A glutamine, polar among the valines and isoleucines of its helix, was the most distinctive residue of the site considered here. It belonged to the target, a bacterial acyl carrier protein, from a family that carries growing acyl chains between enzymes.

Target sequence: MDKETLKSKVLKVVSDVLPEIDVDNIDMSAELTKKYGINSVSVIQIIVALEQEFGILYEDSELALGLYYDMNDLVDSVAAKVK

The binder was a nanobody of 125 residues, with three variable loops (CDR1, CDR2 and CDR3) set on a framework.

Starting sequence: EVQLVESGGGLVQAGGSLRLFCAASGFTISNYLVAWLRQAPGKRREWVAYILPDGRKRYADSVRDRFTISRDNAKNTVSLQMNSLKPEDTAIYFCAAIDVDPSRSRNGRGGEVHWGQGTQVTVSS

Modelled complex:
């Protein structure tokens, strides 16, 4: 799967979980917590949805909000697991 | 009227145990991802453990092998058994019930979240 297609799918999952996030105008480098209000609960919701969408599994240590500064970090985490 | 209430917090010596409870009314807790989170003074609220509707359980590294999350569908509750407690486990513990149904998320309702009020756990040395 090419990187742009993966990014689009990840962003779709994020918008399905948090519809207030405008993924069409997203700043991929903005801090998730400050720009998009993502918190410890939101990141769990997103990761569970990503596991379902991509058929991947996250380790328990990978559920910490602090691992994901911006949306690029989230996309990269999926990319590392779909290979 | 939807309500989620934590109980079981308190003061305990290091090495001791506590069991927290999260009781739901007005909704069926087994249909939700139920998470325990905690917030220590001066720190961000962070997840501790959660249980999915399908029964899958997840734990933060700092509590793995010491804490056990369980669900009692008959009582509409989720519990967190906390063993071998350390002073660094001191925090306000919150439960949250999170709607993870993909059809509801795709219908624009988002991830509905029901929060408890929090219960204090203090572990003295």
């Amino acid at each position: 799967m090419d990187k742009e297609t993966l990014k689009s799918k990840v962003l779709k999952v994020v918008s399905d979980v948090l519809p207030e996030i405008d993924v069409d105008n997203i700043d991929m480098s903005a801090e998730l917590t400050k720009k998009y209000g993502i918190n410890s609960v939101s990141v769990i919701q997103i990761i569970v949805a990503l596991e379902q969408e991509f058929g991947i599994l996250y380790e328990d240590s990978e559920l910490a909000l602090g691992l994901y500064y911006d949306m690029n970090d989230l996309v990269d985490s999926v990319a590392a697991k779909v290979k | 009227e939807v309500q989620l209430v934590e109980s079981g917090g308190g003061l305990v010596q290091a090495g001791g145990s506590l069991r927290l409870f999260c009781a739901a009314s007005g909704f069926t807790i087994s249909n939700y991802l139920v998470a325990w989170l905690r917030q220590a003074p001066g720190k961000r609220r962070e997840w501790v453990a959660y249980i999915l509707p399908d029964g899958r359980k997840r734990y933060a590294d700092s509590v793995r092998d010491r804490f056990t999350i369980s669900r009692d569908n008959a009582k509409n509750t989720v519990s967190l058994q906390m063993n071998s407690l350390k002073p660094e486990d001191t925090a306000i513990y919150f439960c949250a019930a999170i709607d993870v149904d993909p059809s509801r998320s795709r219908n624009g309702r988002g991830g509905e979240v029901h929060w408890g009020q929090g219960t204090q756990v203090t572990v003295s040395s």

Nothing was measured in a laboratory: every structure and every outcome was computed. A script chose the substitutions and made them on the running best, which at first was the starting design. Residues were numbered sequentially along each chain, without an antibody numbering scheme.

## Trial 1: Leucine for a CDR3 glycine

The p.Gly111Leu variant was compared with the running best, and its predicted binding was judged equivalent. The substitution gave a flexible CDR3 position a hydrophobic side chain. Neither the starting design nor the variant could be placed reliably on the target, so no contacts could be assigned, and the glycine stayed.

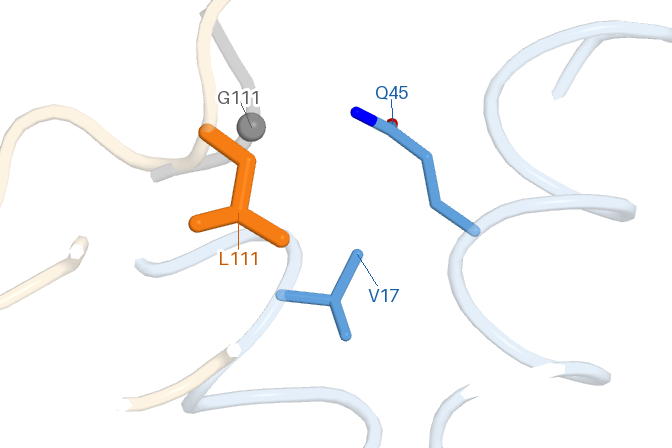
Close-up of p.Gly111Leu, with the old residue in gray, the new side chain in orange and target Val17 and Gln45 in blue. Dashes in these pictures mark polar contacts in a single prediction; the text goes by what most predictions agree on, which may be fewer bonds.

## Trial 2: Alanine for a CDR3 serine

Under p.Ser105Ala, predicted affinity for the target went down. Alanine removed the hydroxyl from this CDR3 side chain, and with it the ability to form a hydrogen bond. With no dependable arrangement of either complex, the loss could not be traced to a target partner. Serine was retained.

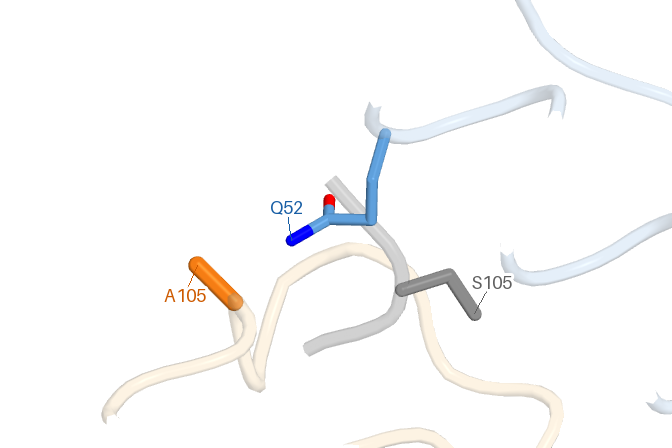
The p.Ser105Ala site and target Gln52, with the old binder superimposed on the new pose.

## Trial 3: A charge in CDR1

Carrying p.Leu33Lys, the modelled complex appeared less stable than that of the running best. A hydrophobic CDR1 side chain became a long, positively charged one. Lysine is costly to bury without an acidic partner, but the binding geometry was too uncertain to show whether that applied here. The substitution was dropped.

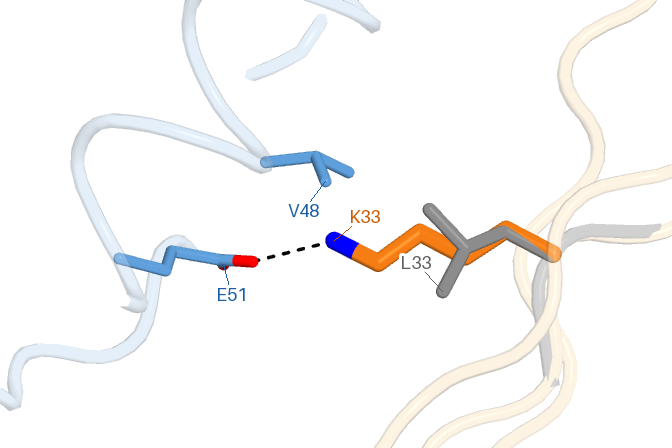
The p.Leu33Lys site with target Val48 and Glu51, the two binders overlaid.

## Trial 4: Histidine at position 98

The interaction made by the p.Ile98His variant was predicted to lose strength against the running best. Near the start of CDR3, a branched hydrocarbon gave way to a polar ring. This may have reflected a preference for an aliphatic side chain, although neither model offered trustworthy contacts to support that reading. Isoleucine stayed.

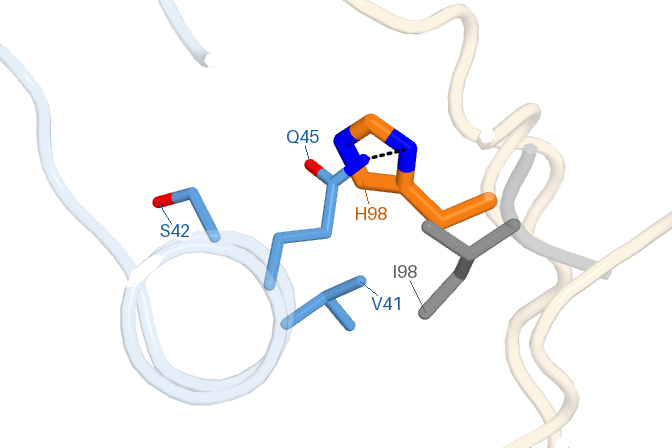
Close-up of p.Ile98His with target Val41, Ser42 and Gln45.

## Trial 5: Lysine for a CDR2 arginine

According to the prediction, p.Arg58Lys probably impaired binding. Lysine preserved the positive charge in CDR2 but lacked arginine's flat guanidinium group, which can donate hydrogen bonds in several directions. Charge alone therefore seemed insufficient here, though the binder's position was unsettled both before and after. Arginine was kept.

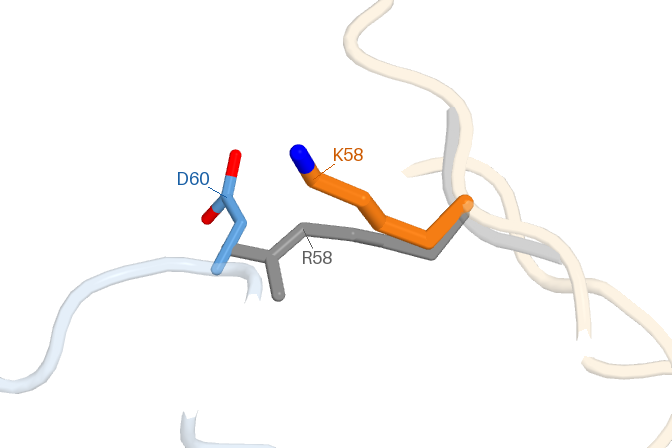
The p.Arg58Lys site and target Asp60, with the old binder laid over the new pose.

## Trial 6: Substitutions across the three loops

The computed outcome of p.Val34Ile + p.Leu52Pro + p.Gly111Asn was a destabilized complex. The set enlarged a CDR1 side chain, constrained the CDR2 backbone with proline and added a polar amide to CDR3. No reliable interface emerged, and the loss could not be assigned to any single substitution. None was carried forward.

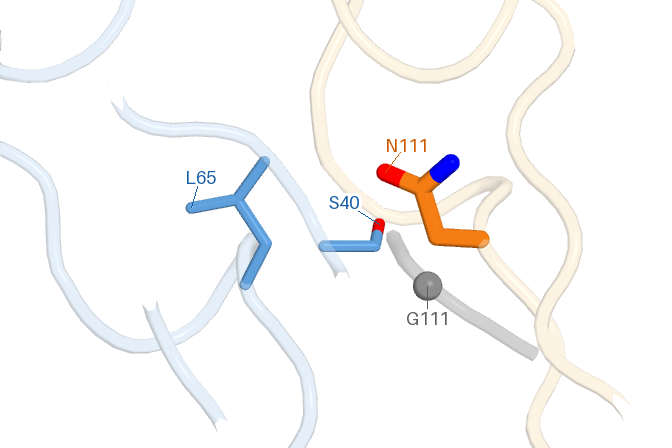
The p.Gly111Asn site with target Ser40 and Leu65, the two binders overlaid.

## Trial 7: An aromatic ring in CDR2

When the p.Arg56Phe variant was set against the running best, its predicted binding was judged worse. A charged, flexible CDR2 side chain became a hydrophobic ring. The models did not establish what either residue faced on the target, so the result went unexplained and arginine remained.

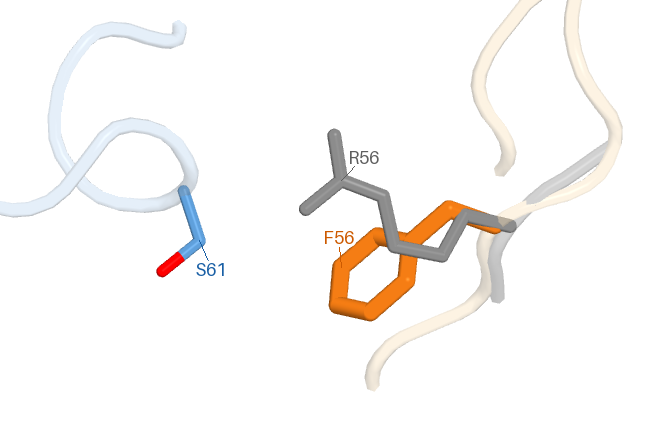
The p.Arg56Phe site and target Ser61, with the old binder superimposed on the new pose.

## Trial 8: Histidine at position 105

Under p.Ser105His, predicted affinity held steady. Histidine was bulkier than the CDR3 serine but, unlike alanine, could still form side-chain hydrogen bonds. Whether that mattered was unclear, because the binder still had no well-defined position on the target. The starting design remained the running best.

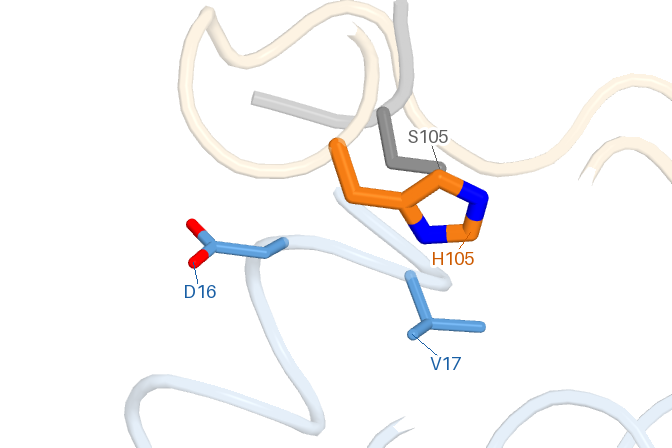
Close-up of p.Ser105His with target Asp16 and Val17.

## Trial 9: A serine and two leucines

Carrying p.Thr28Ser + p.Ile98Leu + p.Gly111Leu, the modelled complex appeared more stable than that of the running best. The binder now took a well-defined position. In CDR3, Leu98 lay against target Val41, Ile44 and Gln45, the helical glutamine and its hydrophobic neighbours. Binder Leu111 rested on target Val17, and their backbones shared a hydrogen bond. Ser28, in CDR1, made no consistent contact with the target.

Both leucines met aliphatic surfaces, which plausibly suited them. However, p.Gly111Leu alone had made no clear difference in trial 1, and the other two substitutions were never isolated, so the gain belonged to the combination. All three were carried forward.

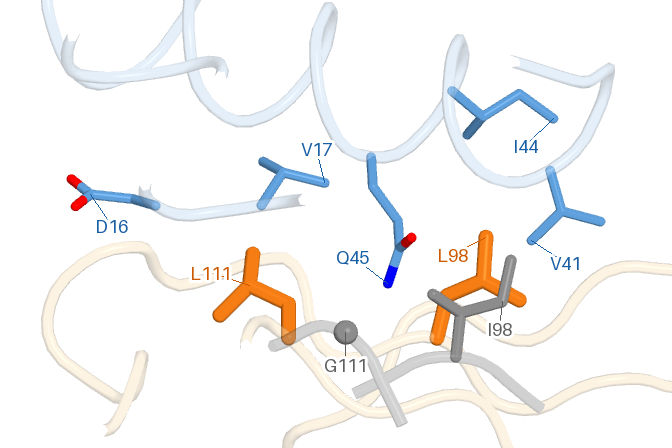
Close-up of p.Ile98Leu + p.Gly111Leu with target Asp16, Val17, Val41, Ile44 and Gln45.

## Trial 10: A shorter acid in CDR3

The interaction made by the p.Glu112Asp variant was predicted to keep the strength of the running best. Both acids hydrogen-bonded to target Gln45 through their backbone, which probably explained why side-chain length mattered little. The backbone of binder Arg45, in the framework, also gained a hydrogen bond to target Ser40, without evident benefit. Glutamate stayed.

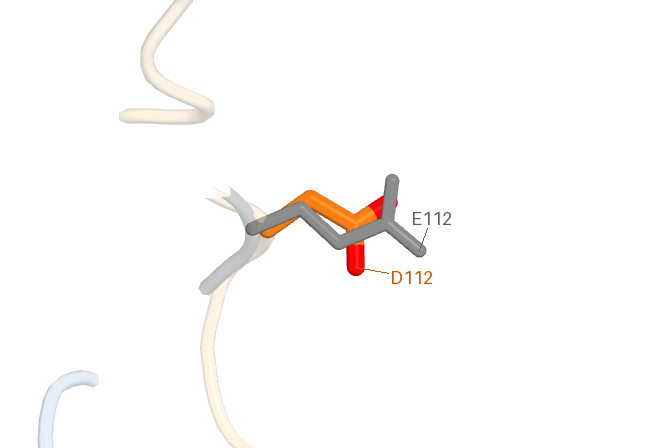
Close-up of p.Glu112Asp, with no target residue near enough to be drawn.

## Trial 11: Arginine for a CDR2 lysine

In the prediction, p.Lys57Arg probably made no difference to binding. Neither side chain at this CDR2 position held a lasting contact with the target, and the charge was unchanged. A neutral result fitted a conservative exchange outside the contact surface, and lysine was kept.

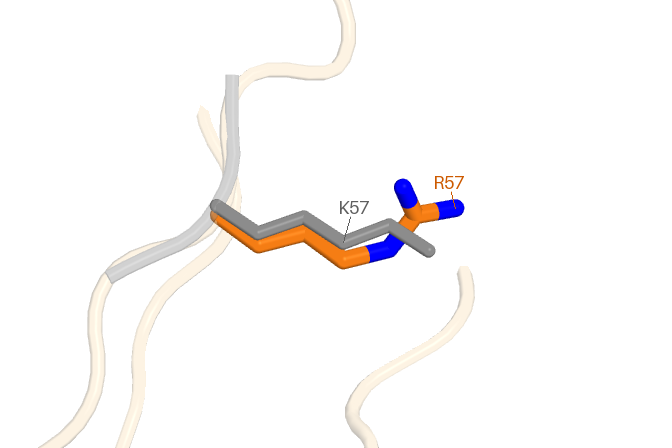
Close-up of p.Lys57Arg, showing the binder alone.

## Trial 12: Three leucines replaced

The computed effect of p.Leu33Val + p.Leu98Phe + p.Leu111Asn was to destabilize the complex. Beforehand, binder Leu33 had touched target Ile44, binder Leu98 had covered target Val41, Ile44 and Gln45, and binder Leu111 had engaged target Val17. Afterwards the binder could no longer be placed with confidence.

Valine shortened the first side chain, phenylalanine enlarged the second and asparagine made the third polar. Any of these could have disturbed a close hydrophobic fit, but their effects were not separable. The leucines were retained.

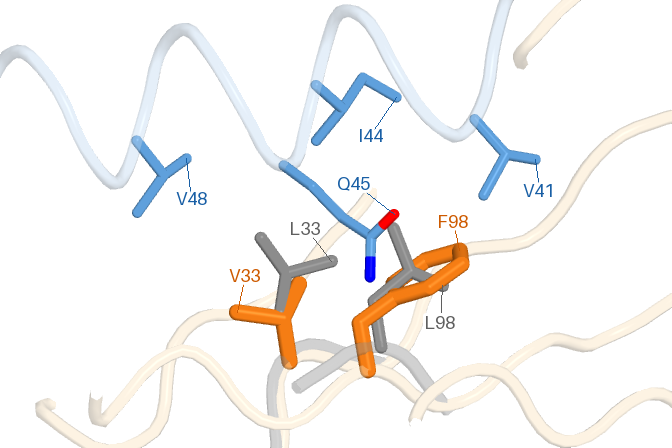
The p.Leu33Val + p.Leu98Phe sites with target Val41, Ile44, Gln45 and Val48, the two binders overlaid.

## Trial 13: Alanine at position 105 revisited

The p.Ser105Ala variant was compared with the running best, and this time its predicted binding was judged equivalent. Binder Ser105 had sat against target Asp16 and hydrogen-bonded to its backbone. Alanine lost the bond but preserved the packing, while the backbone of binder Arg45 gained a hydrogen bond to target Ser40. The hydroxyl seemed dispensable in this setting, but removing it brought no clear advantage, so serine stayed.

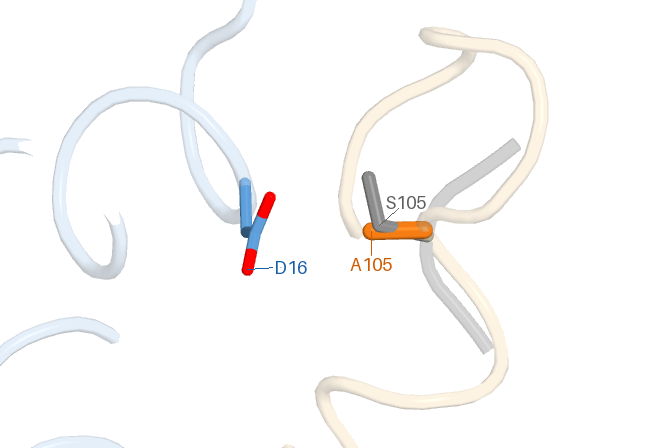
Close-up of p.Ser105Ala with target Asp16.

## Trial 14: Isoleucine for a CDR2 tyrosine

Under p.Tyr50Ile, predicted affinity for the target went up sharply. The CDR2 tyrosine had pressed against target Ile44 and Leu63, whereas isoleucine only grazed Leu63. Meanwhile Trp47, in the binder's framework, came into contact with target Asp60.

The substituted position thus touched less of the target in a design predicted to be far better. One possible reading was that the bulky phenol ring had kept neighbouring surfaces from settling together, since a residue can make contacts and still be in the way. Ile50 joined the running best.

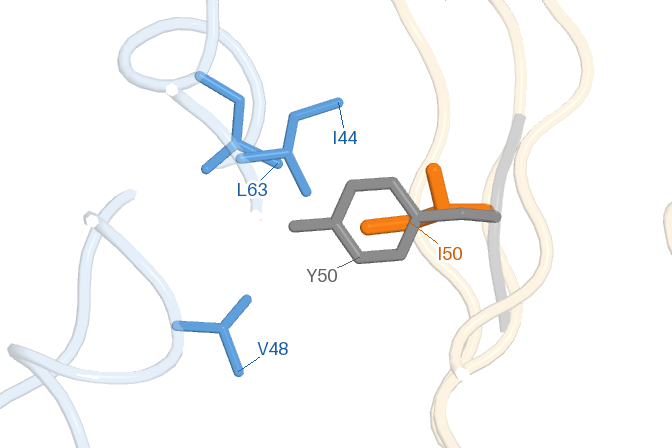
Close-up of p.Tyr50Ile with target Ile44, Val48 and Leu63.

## Trial 15: A ring, a charge and a hydroxyl

With p.Leu52Phe + p.Pro102Arg + p.Leu111Thr, the modelled complex appeared less stable than that of the running best. In CDR2, Phe52 reached target Val48, where leucine had made no steady contact. In CDR3, Pro102 had lain against target Ala49. Arginine kept that contact, added target Gln52 and formed salt bridges with target Asp16 and Glu53.

Against these gains, binder Thr111 retained the backbone hydrogen bond with target Val17 but lost the packing. Binder Leu33 left target Ile44, and target Gln45 lost both its hydrogen bond to the backbone of binder Asp99 and its packing with binder Val100. The new contacts may have come at the expense of more valuable central ones, as exposed salt bridges often contribute little in water. No single substitution could be blamed, and all were discarded.

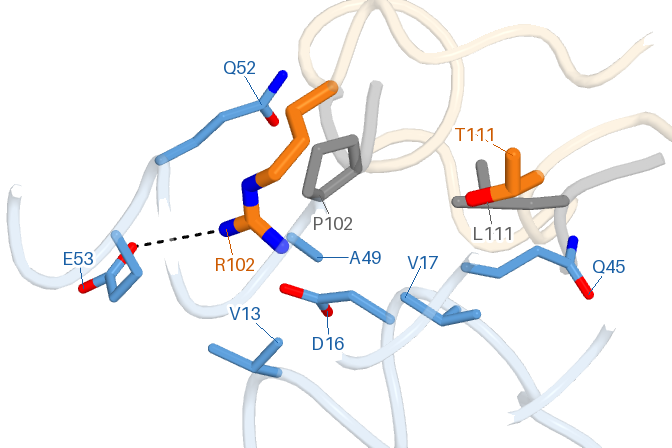
Close-up of p.Pro102Arg + p.Leu111Thr with target residues including Asp16, Val17, Ala49, Gln52 and Glu53.

## Trial 16: Alanine at position 105 with Ile50 present

The interaction made by the p.Ser105Ala variant was predicted to gain strength over the running best. As in trial 13, alanine stayed against target Asp16 and gave up the hydrogen bond to its backbone. This time binder Arg58 gained a hydrogen bond to the backbone of target Glu59, while binder Pro102 lost contact with target Ala49.

The local contacts did not explain the gain, though a small shift of the binder might have. The same substitution had now been unfavorable, neutral and favorable in three different backgrounds, which suggested that its effect depended on the rest of the design. Ala105 was carried forward.

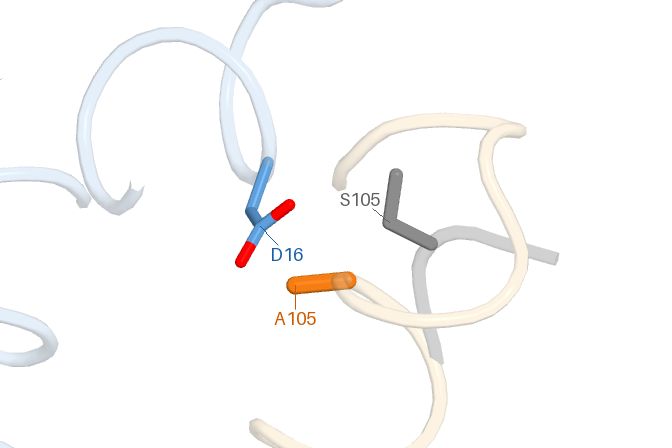
The p.Ser105Ala site beside target Asp16.

## Trial 17: One substitution in each loop

According to the prediction, p.Leu33Gln + p.Arg56Ser + p.Glu112Ala impaired binding severely. In the running best, binder Leu33 had packed against target Ile44, binder Arg56 had just brushed target Leu57, and the backbone of binder Glu112 had bonded to target Gln45. The variant had no reliable placement.

A polar amide facing target Ile44 was a plausible cause, and every variant that replaced binder Leu33 had fared worse. Yet replacing binder Arg56 alone had also been unfavorable in trial 7, so the responsibility remained open. The set was rejected.

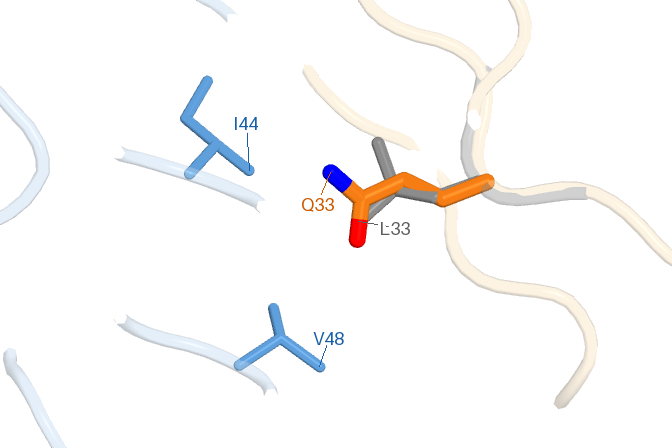
The p.Leu33Gln site with target Ile44 and Val48, the two binders overlaid.

## The resulting design

The overall best came from trial 16 and carried p.Thr28Ser + p.Tyr50Ile + p.Ile98Leu + p.Ser105Ala + p.Gly111Leu. It had a confidently modelled interface and was predicted to bind far better than the starting design.

Final sequence: EVQLVESGGGLVQAGGSLRLFCAASGFSISNYLVAWLRQAPGKRREWVAIILPDGRKRYADSVRDRFTISRDNAKNTVSLQMNSLKPEDTAIYFCAALDVDPSRARNGRGLEVHWGQGTQVTVSS

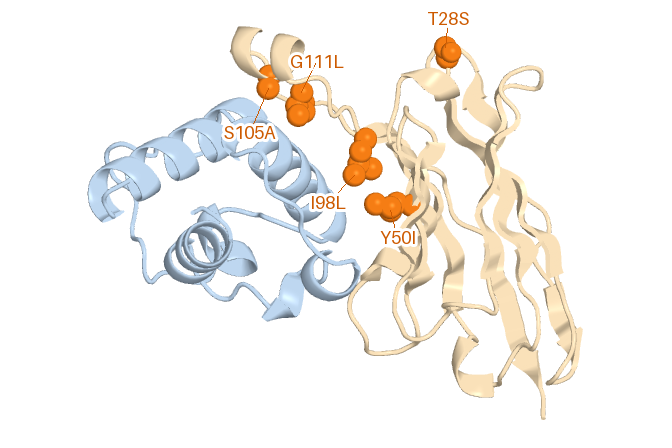
The whole final complex, with the target in pale blue, the binder in pale orange and the side chains that differ from the start as orange spheres.

The predictions favored a binder that covered the target's helical patch with hydrophobic side chains. Binder Leu98 lay across target Val41, Ile44 and Gln45. Around it, binder Leu37, Val113 and Trp115 met target Val41, binder Leu33 and Trp47 met target Ile44, and binder Val100 met target Val48. The polar groups nearby were served by the binder's backbone, with Asp99 and Glu112 bonding to target Gln45 and Arg45 to target Ser40.

On the acidic flank, the favored design presented arginines. Binder Arg58 formed salt bridges with target Glu51 and Asp60 and hydrogen bonds to the backbones of target Tyr58 and Glu59, while binder Arg64 also paired with target Asp60. On the other flank, binder Leu111 supplied both packing and a backbone hydrogen bond at target Val17.

For the binder's side chains, the predictions therefore favored leucine at 33, 98 and 111, arginine at 58, isoleucine over tyrosine at 50 and, once the rest was in place, alanine at 105. They disfavored variants with polar or shorter residues at 33, rings at 98, polar residues at 111 or replacements for the arginines at 56 and 58, although much of that evidence came from combined substitutions or uncertain poses. They also argued against adding salt bridges at the rim when contacts with target Ile44 and Gln45 were lost in exchange.